Designing a minibinder against a TetR family regulator

The site on this target, a TetR family transcriptional regulator from Bacillaceae, poses a mixed chemical problem. Its helices present aromatic and aliphatic side chains interspersed with charged ones, so a binder must cover nonpolar surface while leaving the charges paired or in water. The starting point was a 63-residue minibinder. All structures and shifts in binding described here were computed, and none was measured.

Target sequence: MSPRRPASQDLTLEMILQAAQNQFLENDYSHVSMRSIAKELGCSHGALYHHFKNKAELFYAIVEQDFRKLDLLTNQTLLEDGTKKKKLSLIFLRFIQFGLDNQSSYEIMFMYRSEEVNSLAKEVAYLSYKNFADTVGSLCEGHIRIKDIWSTFLSLHGFVSHYCGYPRVDSFADVKEVAEAHVEFLLKIYES

Starting binder: MRSRFSRFSSDDDHGGGGSWFFDFMEEFFDAFFRSGALFDDNYYYSPDTFFFDENGKFYFVRL

Modelled complex:
Amino acid sequence: MSPRRPASQDLTLEMILQAAQNQFLENDYSHVSMRSIAKELGCSHGALYHHFKNKAELFYAIVEQDFRKLDLLTNQTLLEDGTKKKKLSLIFLRFIQFGLDNQSSYEIMFMYRSEEVNSLAKEVAYLSYKNFADTVGSLCEGHIRIKDIWSTFLSLHGFVSHYCGYPRVDSFADVKEVAEAHVEFLLKIYES
Amino acid sequence: MRSRFSRFSSDDDHGGGGSWFFDFMEEFFDAFFRSGALFDDNYYYSPDTFFFDENGKFYFVRL
């Protein structure tokens, strides 16, 4: 007999992705099963397969959703009022803010190890990097070098990955002044 | 309670087989290193700078 779904709430995509993300981050990829995720959600094994054909498809959906949130934030920042320099500052700062306010997402986006899903995650990551680079480049009117955008990205990633999971850093607010100083340093690459 | 960061930074693999992002960084570096773009001040960024082939390999266009 299949496990009963929660009586007061329909199973939603968001509930499935959250439960799956938590299990992937707590376990090696090979040790996570569709059955274990269904059990946590209180739904039948078949109900979960209605949403996702297999574990790899579920993992891809998590990674895709997380990168989509980052990409949307970057694109929305570009559309705000302000000088090009201010928008660059906000793009860099909001990258850091996204990572430190969404550390579980950042870990699965950039730090998760699994040979079984690497090729699919790479595709999403490449498109997201291209979105970042195109956005930054558009604010520079063609006066920025490939190497400068790459170094900027590595520096932002280094900042977030250093503090992600660090004791006493639960959010961007905990390191806001340090992050602002770091972004101010990076903006020197984009002067003149 | 285990730290997620220390788990993902374990000592299992140094050759680029760790996280997908580490593999991405190596492929990106290789593509731009072979082209000279990482060391040439004349390589400016444009939306046509790079693309993926049918195998997901990272390339860029020389203009």

Changes were made only to the binder, and the contact partners named for its residues belong to the target. Each variant was built on and compared with the working design, the best up to that point.

1. Leucine went in place of Gly18, a loop residue that grazed the target's Arg113, Ser114 and Asn118. Predicted binding was essentially unchanged, and the working design stayed. The leucine only brushed Arg113, suggesting that this polar patch offered it little to bury itself against.

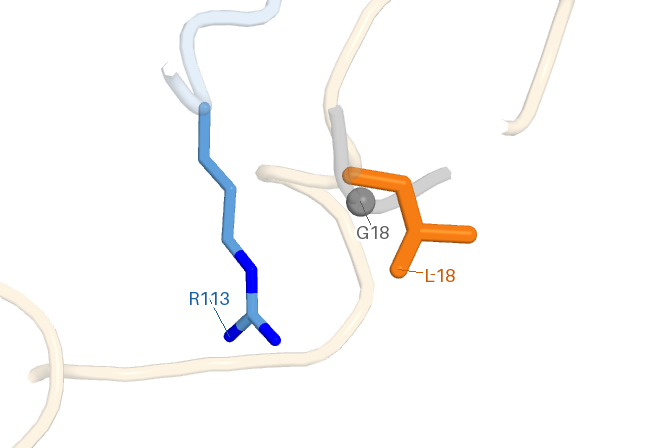
Leucine in place of Gly18 near Arg113, with the old residue gray, the new one orange and the target's residues blue. In every panel, a dashed line is a polar contact in that particular model; only those that persist from model to model count as bonds in the text.

2. Glycine in place of Phe21, serine in place of Asp41 and aspartate in place of Phe50 were tried together. Helical Phe21 had rested against Phe110, Phe153 and His157, Asp41 had formed salt bridges with Arg145 and Lys147, and Phe50, on the first strand, had covered Tyr129 and Lys130. The variant was predicted to bind more weakly and was dropped. It could not be placed reliably on the target. Losing two aromatic rings was a plausible cause, though the three effects could not be separated.

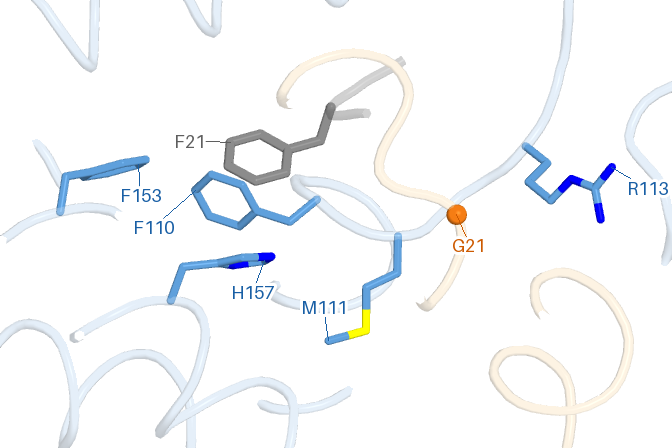
Glycine in place of Phe21, with the variant laid onto the earlier pose beside Phe110, Met111, Arg113, Phe153 and His157.

3. This variant had alanine in place of Asp41, the partner of Arg145 and Lys147, and valine in place of Thr49, which lay against Ile146. The modelled interface held level, and neither change was kept. Val49 still met Ile146, while Ala41 made no lasting contact. The salt bridges seemed dispensable, perhaps because water competes well for exposed charges.

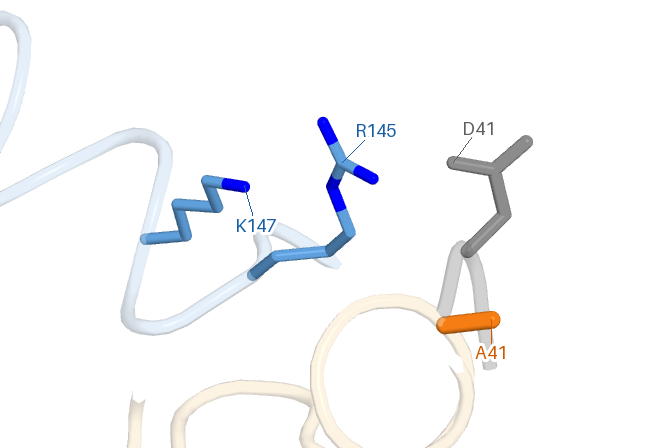
Alanine in place of Asp41, shown with Arg145 and Lys147.

4. Lysine in place of Glu27 was combined with isoleucine in place of Phe50. The glutamate had paired with Lys122 and hydrogen-bonded to Tyr126, and the ring had covered Tyr129 and Lys130. A predicted loss followed, so the working design stood. No trustworthy pose emerged. Repulsion from the target's Lys122, the missing flat ring, or both could have been responsible.

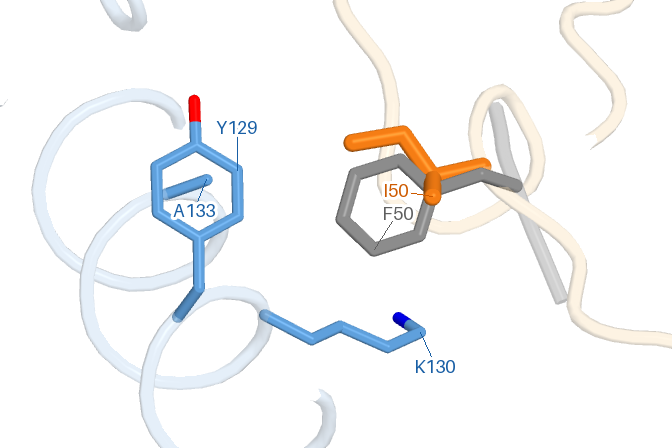
Isoleucine in place of Phe50, shown with Tyr129, Lys130 and Ala133.

5. Methionine was put in place of Phe52, a strand residue lying against Tyr126 and Leu127. This was predicted to improve binding, and the variant became the working design. Met52 only skimmed Glu123 and Tyr126, but the binder's Phe24 gained contact with Ala125 and its Phe50 with Tyr126, while its Glu27 lost the salt bridge. The flexible side chain may have let neighbouring rings settle better, since its own contacts did not explain the gain.

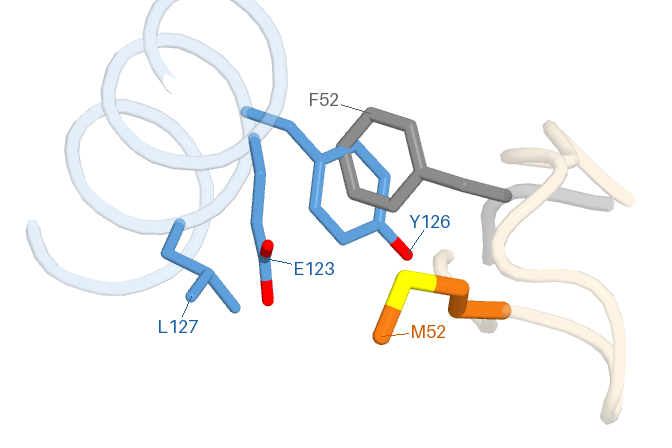
Methionine in place of Phe52, shown with Glu123, Tyr126 and Leu127.

6. Next came asparagine in place of Met25, glycine in place of Leu38 and phenylalanine in place of Tyr43. Met25 had touched Tyr129 and Trp150, Leu38 had touched Lys147, and Tyr43 had shared a backbone hydrogen bond with Ile146. Predicted binding hardly moved, and the set was left behind. Asn25 and Gly38 made only glancing contacts, whereas Phe43 kept the backbone bond, which needs no hydroxyl, and leaned on Ile146. Small losses and gains may have cancelled.

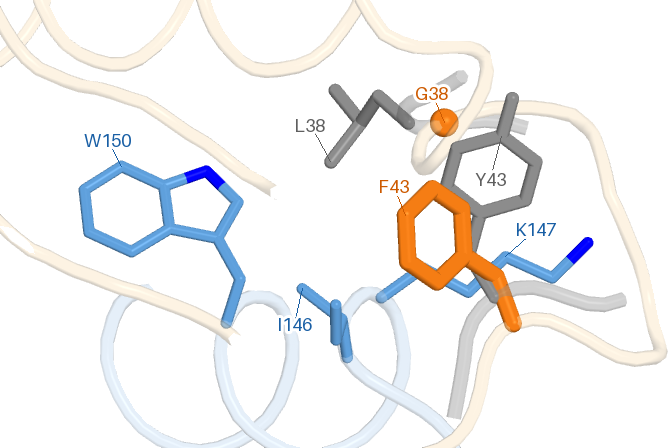
Phenylalanine in place of Tyr43 and glycine in place of Leu38, shown with Ile146, Lys147 and Trp150.

7. Leucine in place of Phe24 came with tyrosine in place of Pro47 and alanine in place of Phe58. Phe24 had sat against Lys122, Ala125 and Tyr126, the Pro47 backbone had bonded to Lys130, and Phe58, on the second strand, had met Lys122, Glu123 and Tyr126. The modelled interface deteriorated sharply, and the variant was discarded. Its position on the target was uncertain. Removing two rings from the same target helix probably mattered, although replacing the proline could also have disturbed its loop.

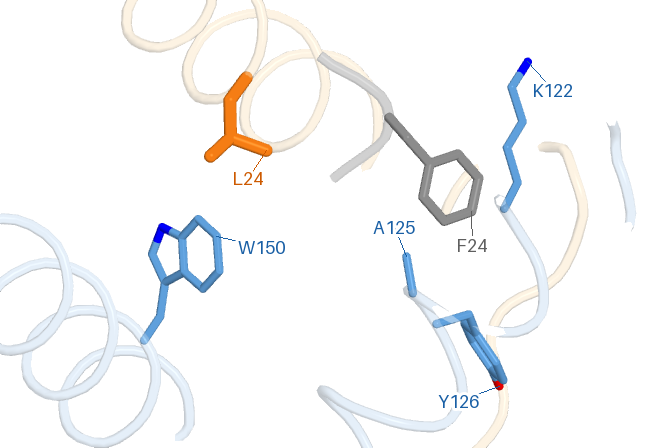
Leucine in place of Phe24, with the variant laid onto the earlier pose beside Lys122, Ala125, Tyr126 and Trp150.

8. Tyrosine alone was tried in place of Phe24, the ring against Lys122, Ala125 and Tyr126. There was no clear predicted gain or loss, so phenylalanine stayed. Tyr24 retained all three partners, suggesting that the ring did the work and the hydroxyl was merely tolerated.

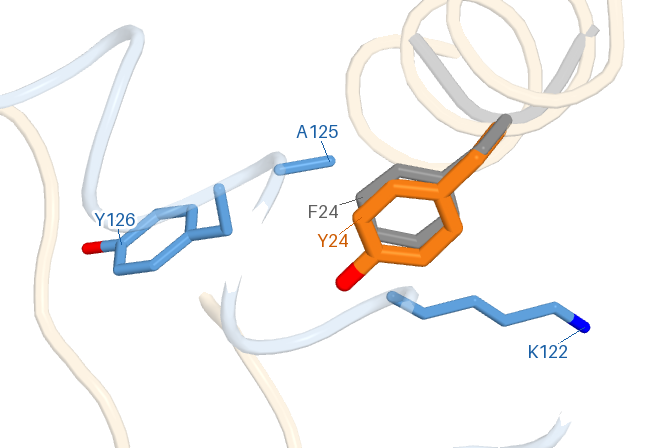
Tyrosine in place of Phe24, shown with Lys122, Ala125 and Tyr126.

9. Glutamine went in place of Ser19 and isoleucine in place of Trp20. Ser19 had touched Met111 and bonded to the Phe110 backbone. Trp20 had nestled among Phe59, Val63, Phe67, Tyr112, Val117, Ala121 and Ala125, with hydrogen bonds to the backbone of Ile108, Met109 and Tyr112. The variant was predicted to bind about as well and was not adopted. Neither new residue held a persistent contact, though the binder's Arg4 gained a salt bridge with Glu107. The contacts did not explain why losing so much cost so little.

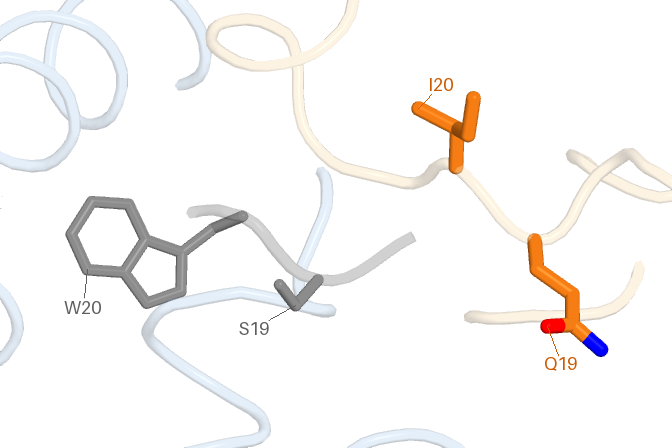
Isoleucine in place of Trp20 and glutamine in place of Ser19, with the old binder laid onto the new pose and no target residue close enough to draw.

10. This variant carried proline in place of Trp20, tryptophan in place of Phe21 and serine in place of Thr49. Trp20 had occupied the pocket around Val63 and Ala121, Phe21 had contacted Phe67, Phe110, Ala125 and Phe153, and Thr49 had touched Ile146. The modelled interface improved, and all three were carried forward. Pro20 met Val63 and Ala121, while Trp21 lay against Phe110, Trp150 and Phe153 and formed a backbone hydrogen bond with Met109. Ser49 only grazed Ile146, and the binder's Glu27 regained its salt bridge. Proline suits the start of a helix and may have made room for the larger ring beside it, but no change was isolated.

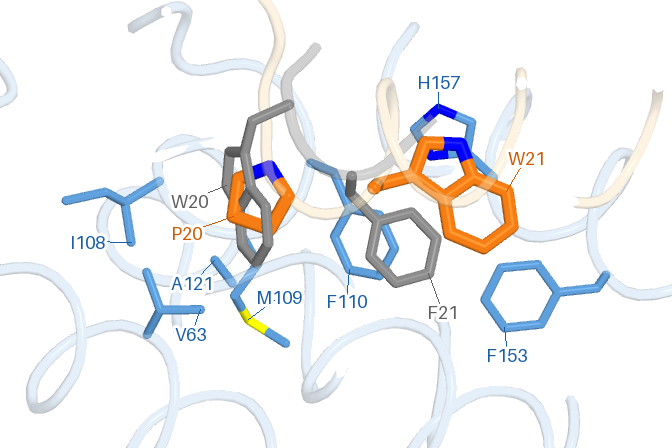
Proline in place of Trp20 and tryptophan in place of Phe21, shown with Val63, Ile108, Met109, Phe110, Ala121, Phe153 and His157.

11. Glutamate in place of Phe22, which had no regular partner, was paired with alanine in place of Asp23, which had touched Asn118. The pair brought a predicted gain and entered the working design. Glu22 formed a salt bridge with Arg113, Ala23 lightly met Val117 and Lys122, and the binder's Pro20 reached Met109. Trading an idle hydrophobic ring for a complementary charge was a likely benefit, though alanine's preference for helices could also have helped.

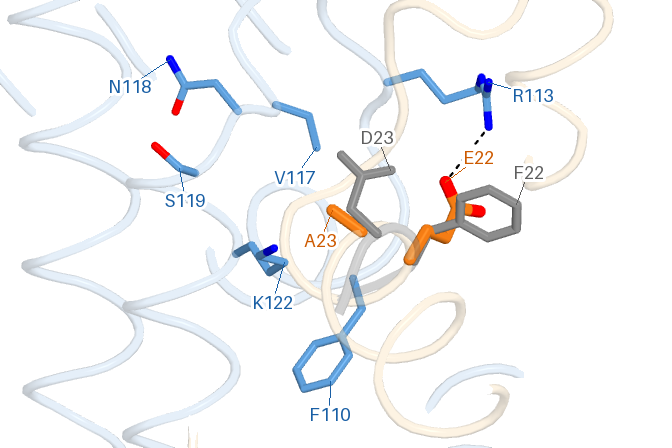
Alanine in place of Asp23 and glutamate in place of Phe22, shown with Phe110, Arg113, Val117, Asn118, Ser119 and Lys122.

12. Serine was put in place of Phe24 and leucine in place of Phe58. The first ring had contacted Ala125, Tyr126, Tyr129 and Trp150, and the second Lys122 and Tyr126. Much weaker binding was predicted, and both rings were retained in the working design. Ser24 made only faint contacts, and Leu58 kept just Tyr126. The smaller side chains probably left nonpolar surface uncovered, but as in variant 7 the two positions changed together.

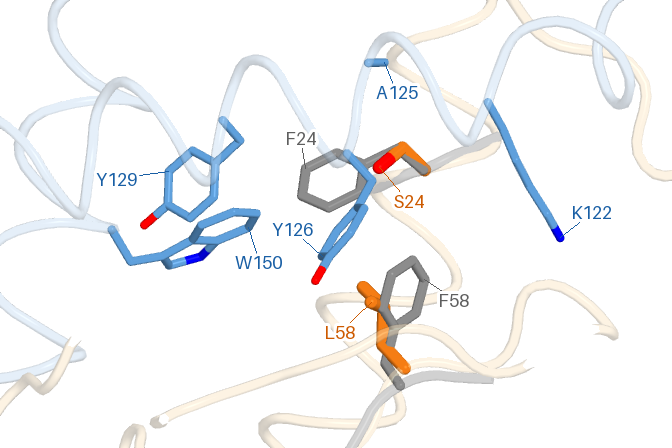
Serine in place of Phe24 and leucine in place of Phe58, shown with Lys122, Ala125, Tyr126, Tyr129 and Trp150.

13. Serine in place of Gly16 accompanied methionine in place of Phe50. Gly16 had skimmed Ser114, Glu115 and Val117, while Phe50 had spanned Tyr126, Tyr129, Lys130 and Ala133. The changes were predicted to impair binding severely and were rejected. Ser16 found no stable partner, and Met50 reached only Tyr129 and Lys130. A broad ring seemed to suit this surface, consistent with variants 2 and 4, though losing glycine's flexibility may have contributed.

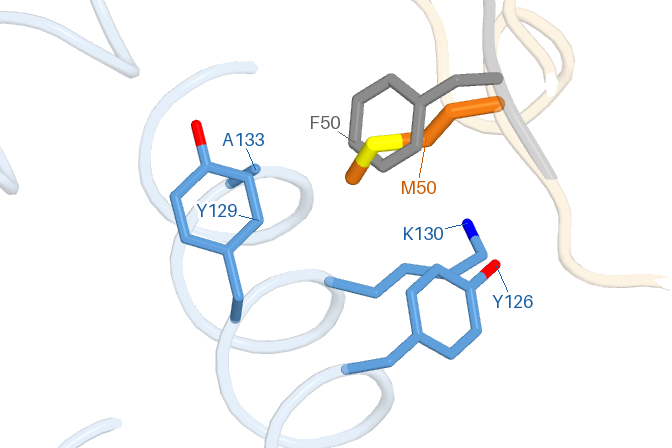
Methionine in place of Phe50, shown with Tyr126, Tyr129, Lys130 and Ala133.

14. Leucine was tried in place of Phe32, a helical residue against Ile146, Lys147 and Trp150. The variant was predicted to bind more tightly and became the working design. Leu32 kept only Trp150, but the binder's Leu38 now met Lys147 and its Ser49 met Ile146. A smaller hydrophobic group may have allowed those neighbours to approach.

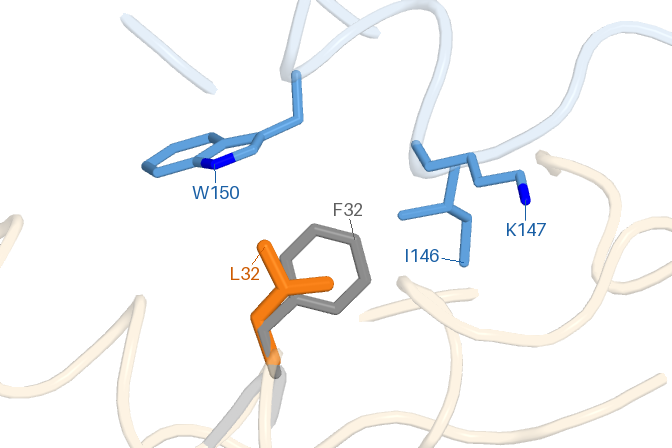
Leucine in place of Phe32, shown with Ile146, Lys147 and Trp150.

15. Tyrosine went in place of Phe51, a strand residue that just brushed Tyr126. The modelled interface was about the same, and the change was not kept. Tyr51 remained equally marginal, so its hydroxyl apparently had little to engage, although the binder's Met52 gained a backbone hydrogen bond to Tyr126.

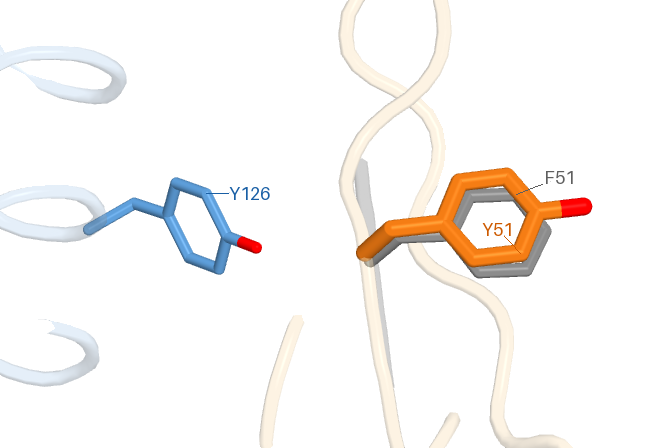
Tyrosine in place of Phe51, shown with Tyr126.

16. Phenylalanine in place of Arg7 and glutamate in place of Gly15 joined tyrosine in place of Phe51. The two loop residues had lacked consistent partners, and Phe51 had brushed Tyr126. Predicted binding stayed level, leaving the working design intact. Phe7 found no partner, Glu15 grazed Glu115, and Tyr51 grazed Tyr126. All three were probably too peripheral to matter.

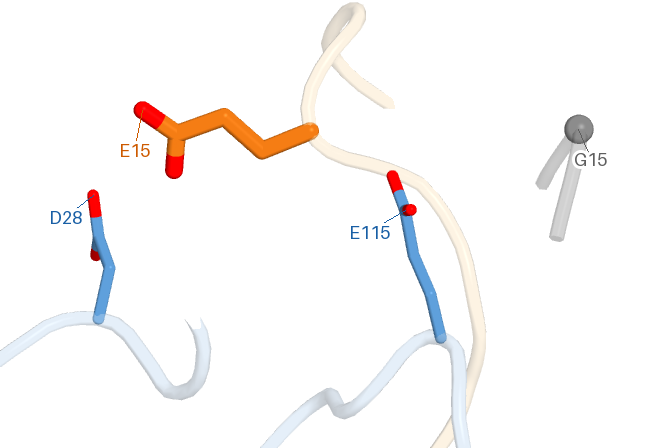
Glutamate in place of Gly15, with the old binder laid onto the new pose beside the target's Asp28 and Glu115.

The best design overall was variant 14, which carried Pro20, Trp21, Glu22, Ala23, Leu32, Ser49 and Met52. It was predicted to bind far more tightly than the start, with a confidently modelled interface.

Final binder: MRSRFSRFSSDDDHGGGGSPWEAFMEEFFDALFRSGALFDDNYYYSPDSFFMDENGKFYFVRL

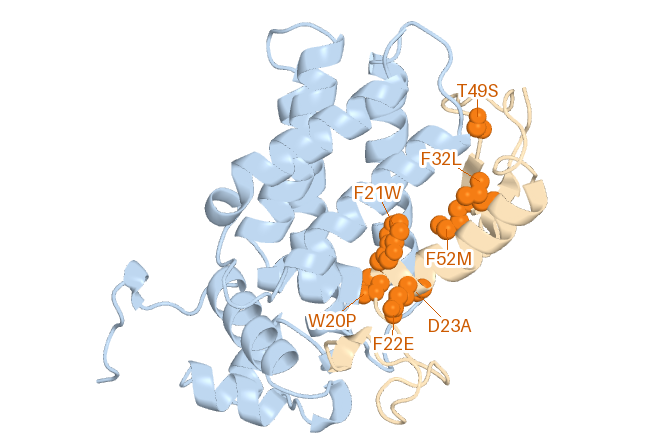
The final complex, with the target pale blue, the binder pale orange and side chains that differ from the start as orange spheres.

The predictions favored an aromatic core on the binder: tryptophan at 21 against the target's Phe110, Trp150 and Phe153, phenylalanine or tyrosine at 24, and phenylalanine at 50 and 58 along the target helix from Lys122 to Lys130. Around it they favored proline at 20, leucine at 32, methionine at 52, and glutamates at 22 and 27 facing the target's Arg113 and Lys122. The binder's Phe28 and Tyr45 also made extensive contact but were never varied, while the charge at 41 appeared optional.

The main thing to avoid was stripping the rings from binder positions 21, 24, 50 or 58. Every variant that did so brought a predicted loss, though always alongside other changes. Lysine at 27 was similarly suspect, and extra bulk in the flexible loop before the helix offered no predicted benefit.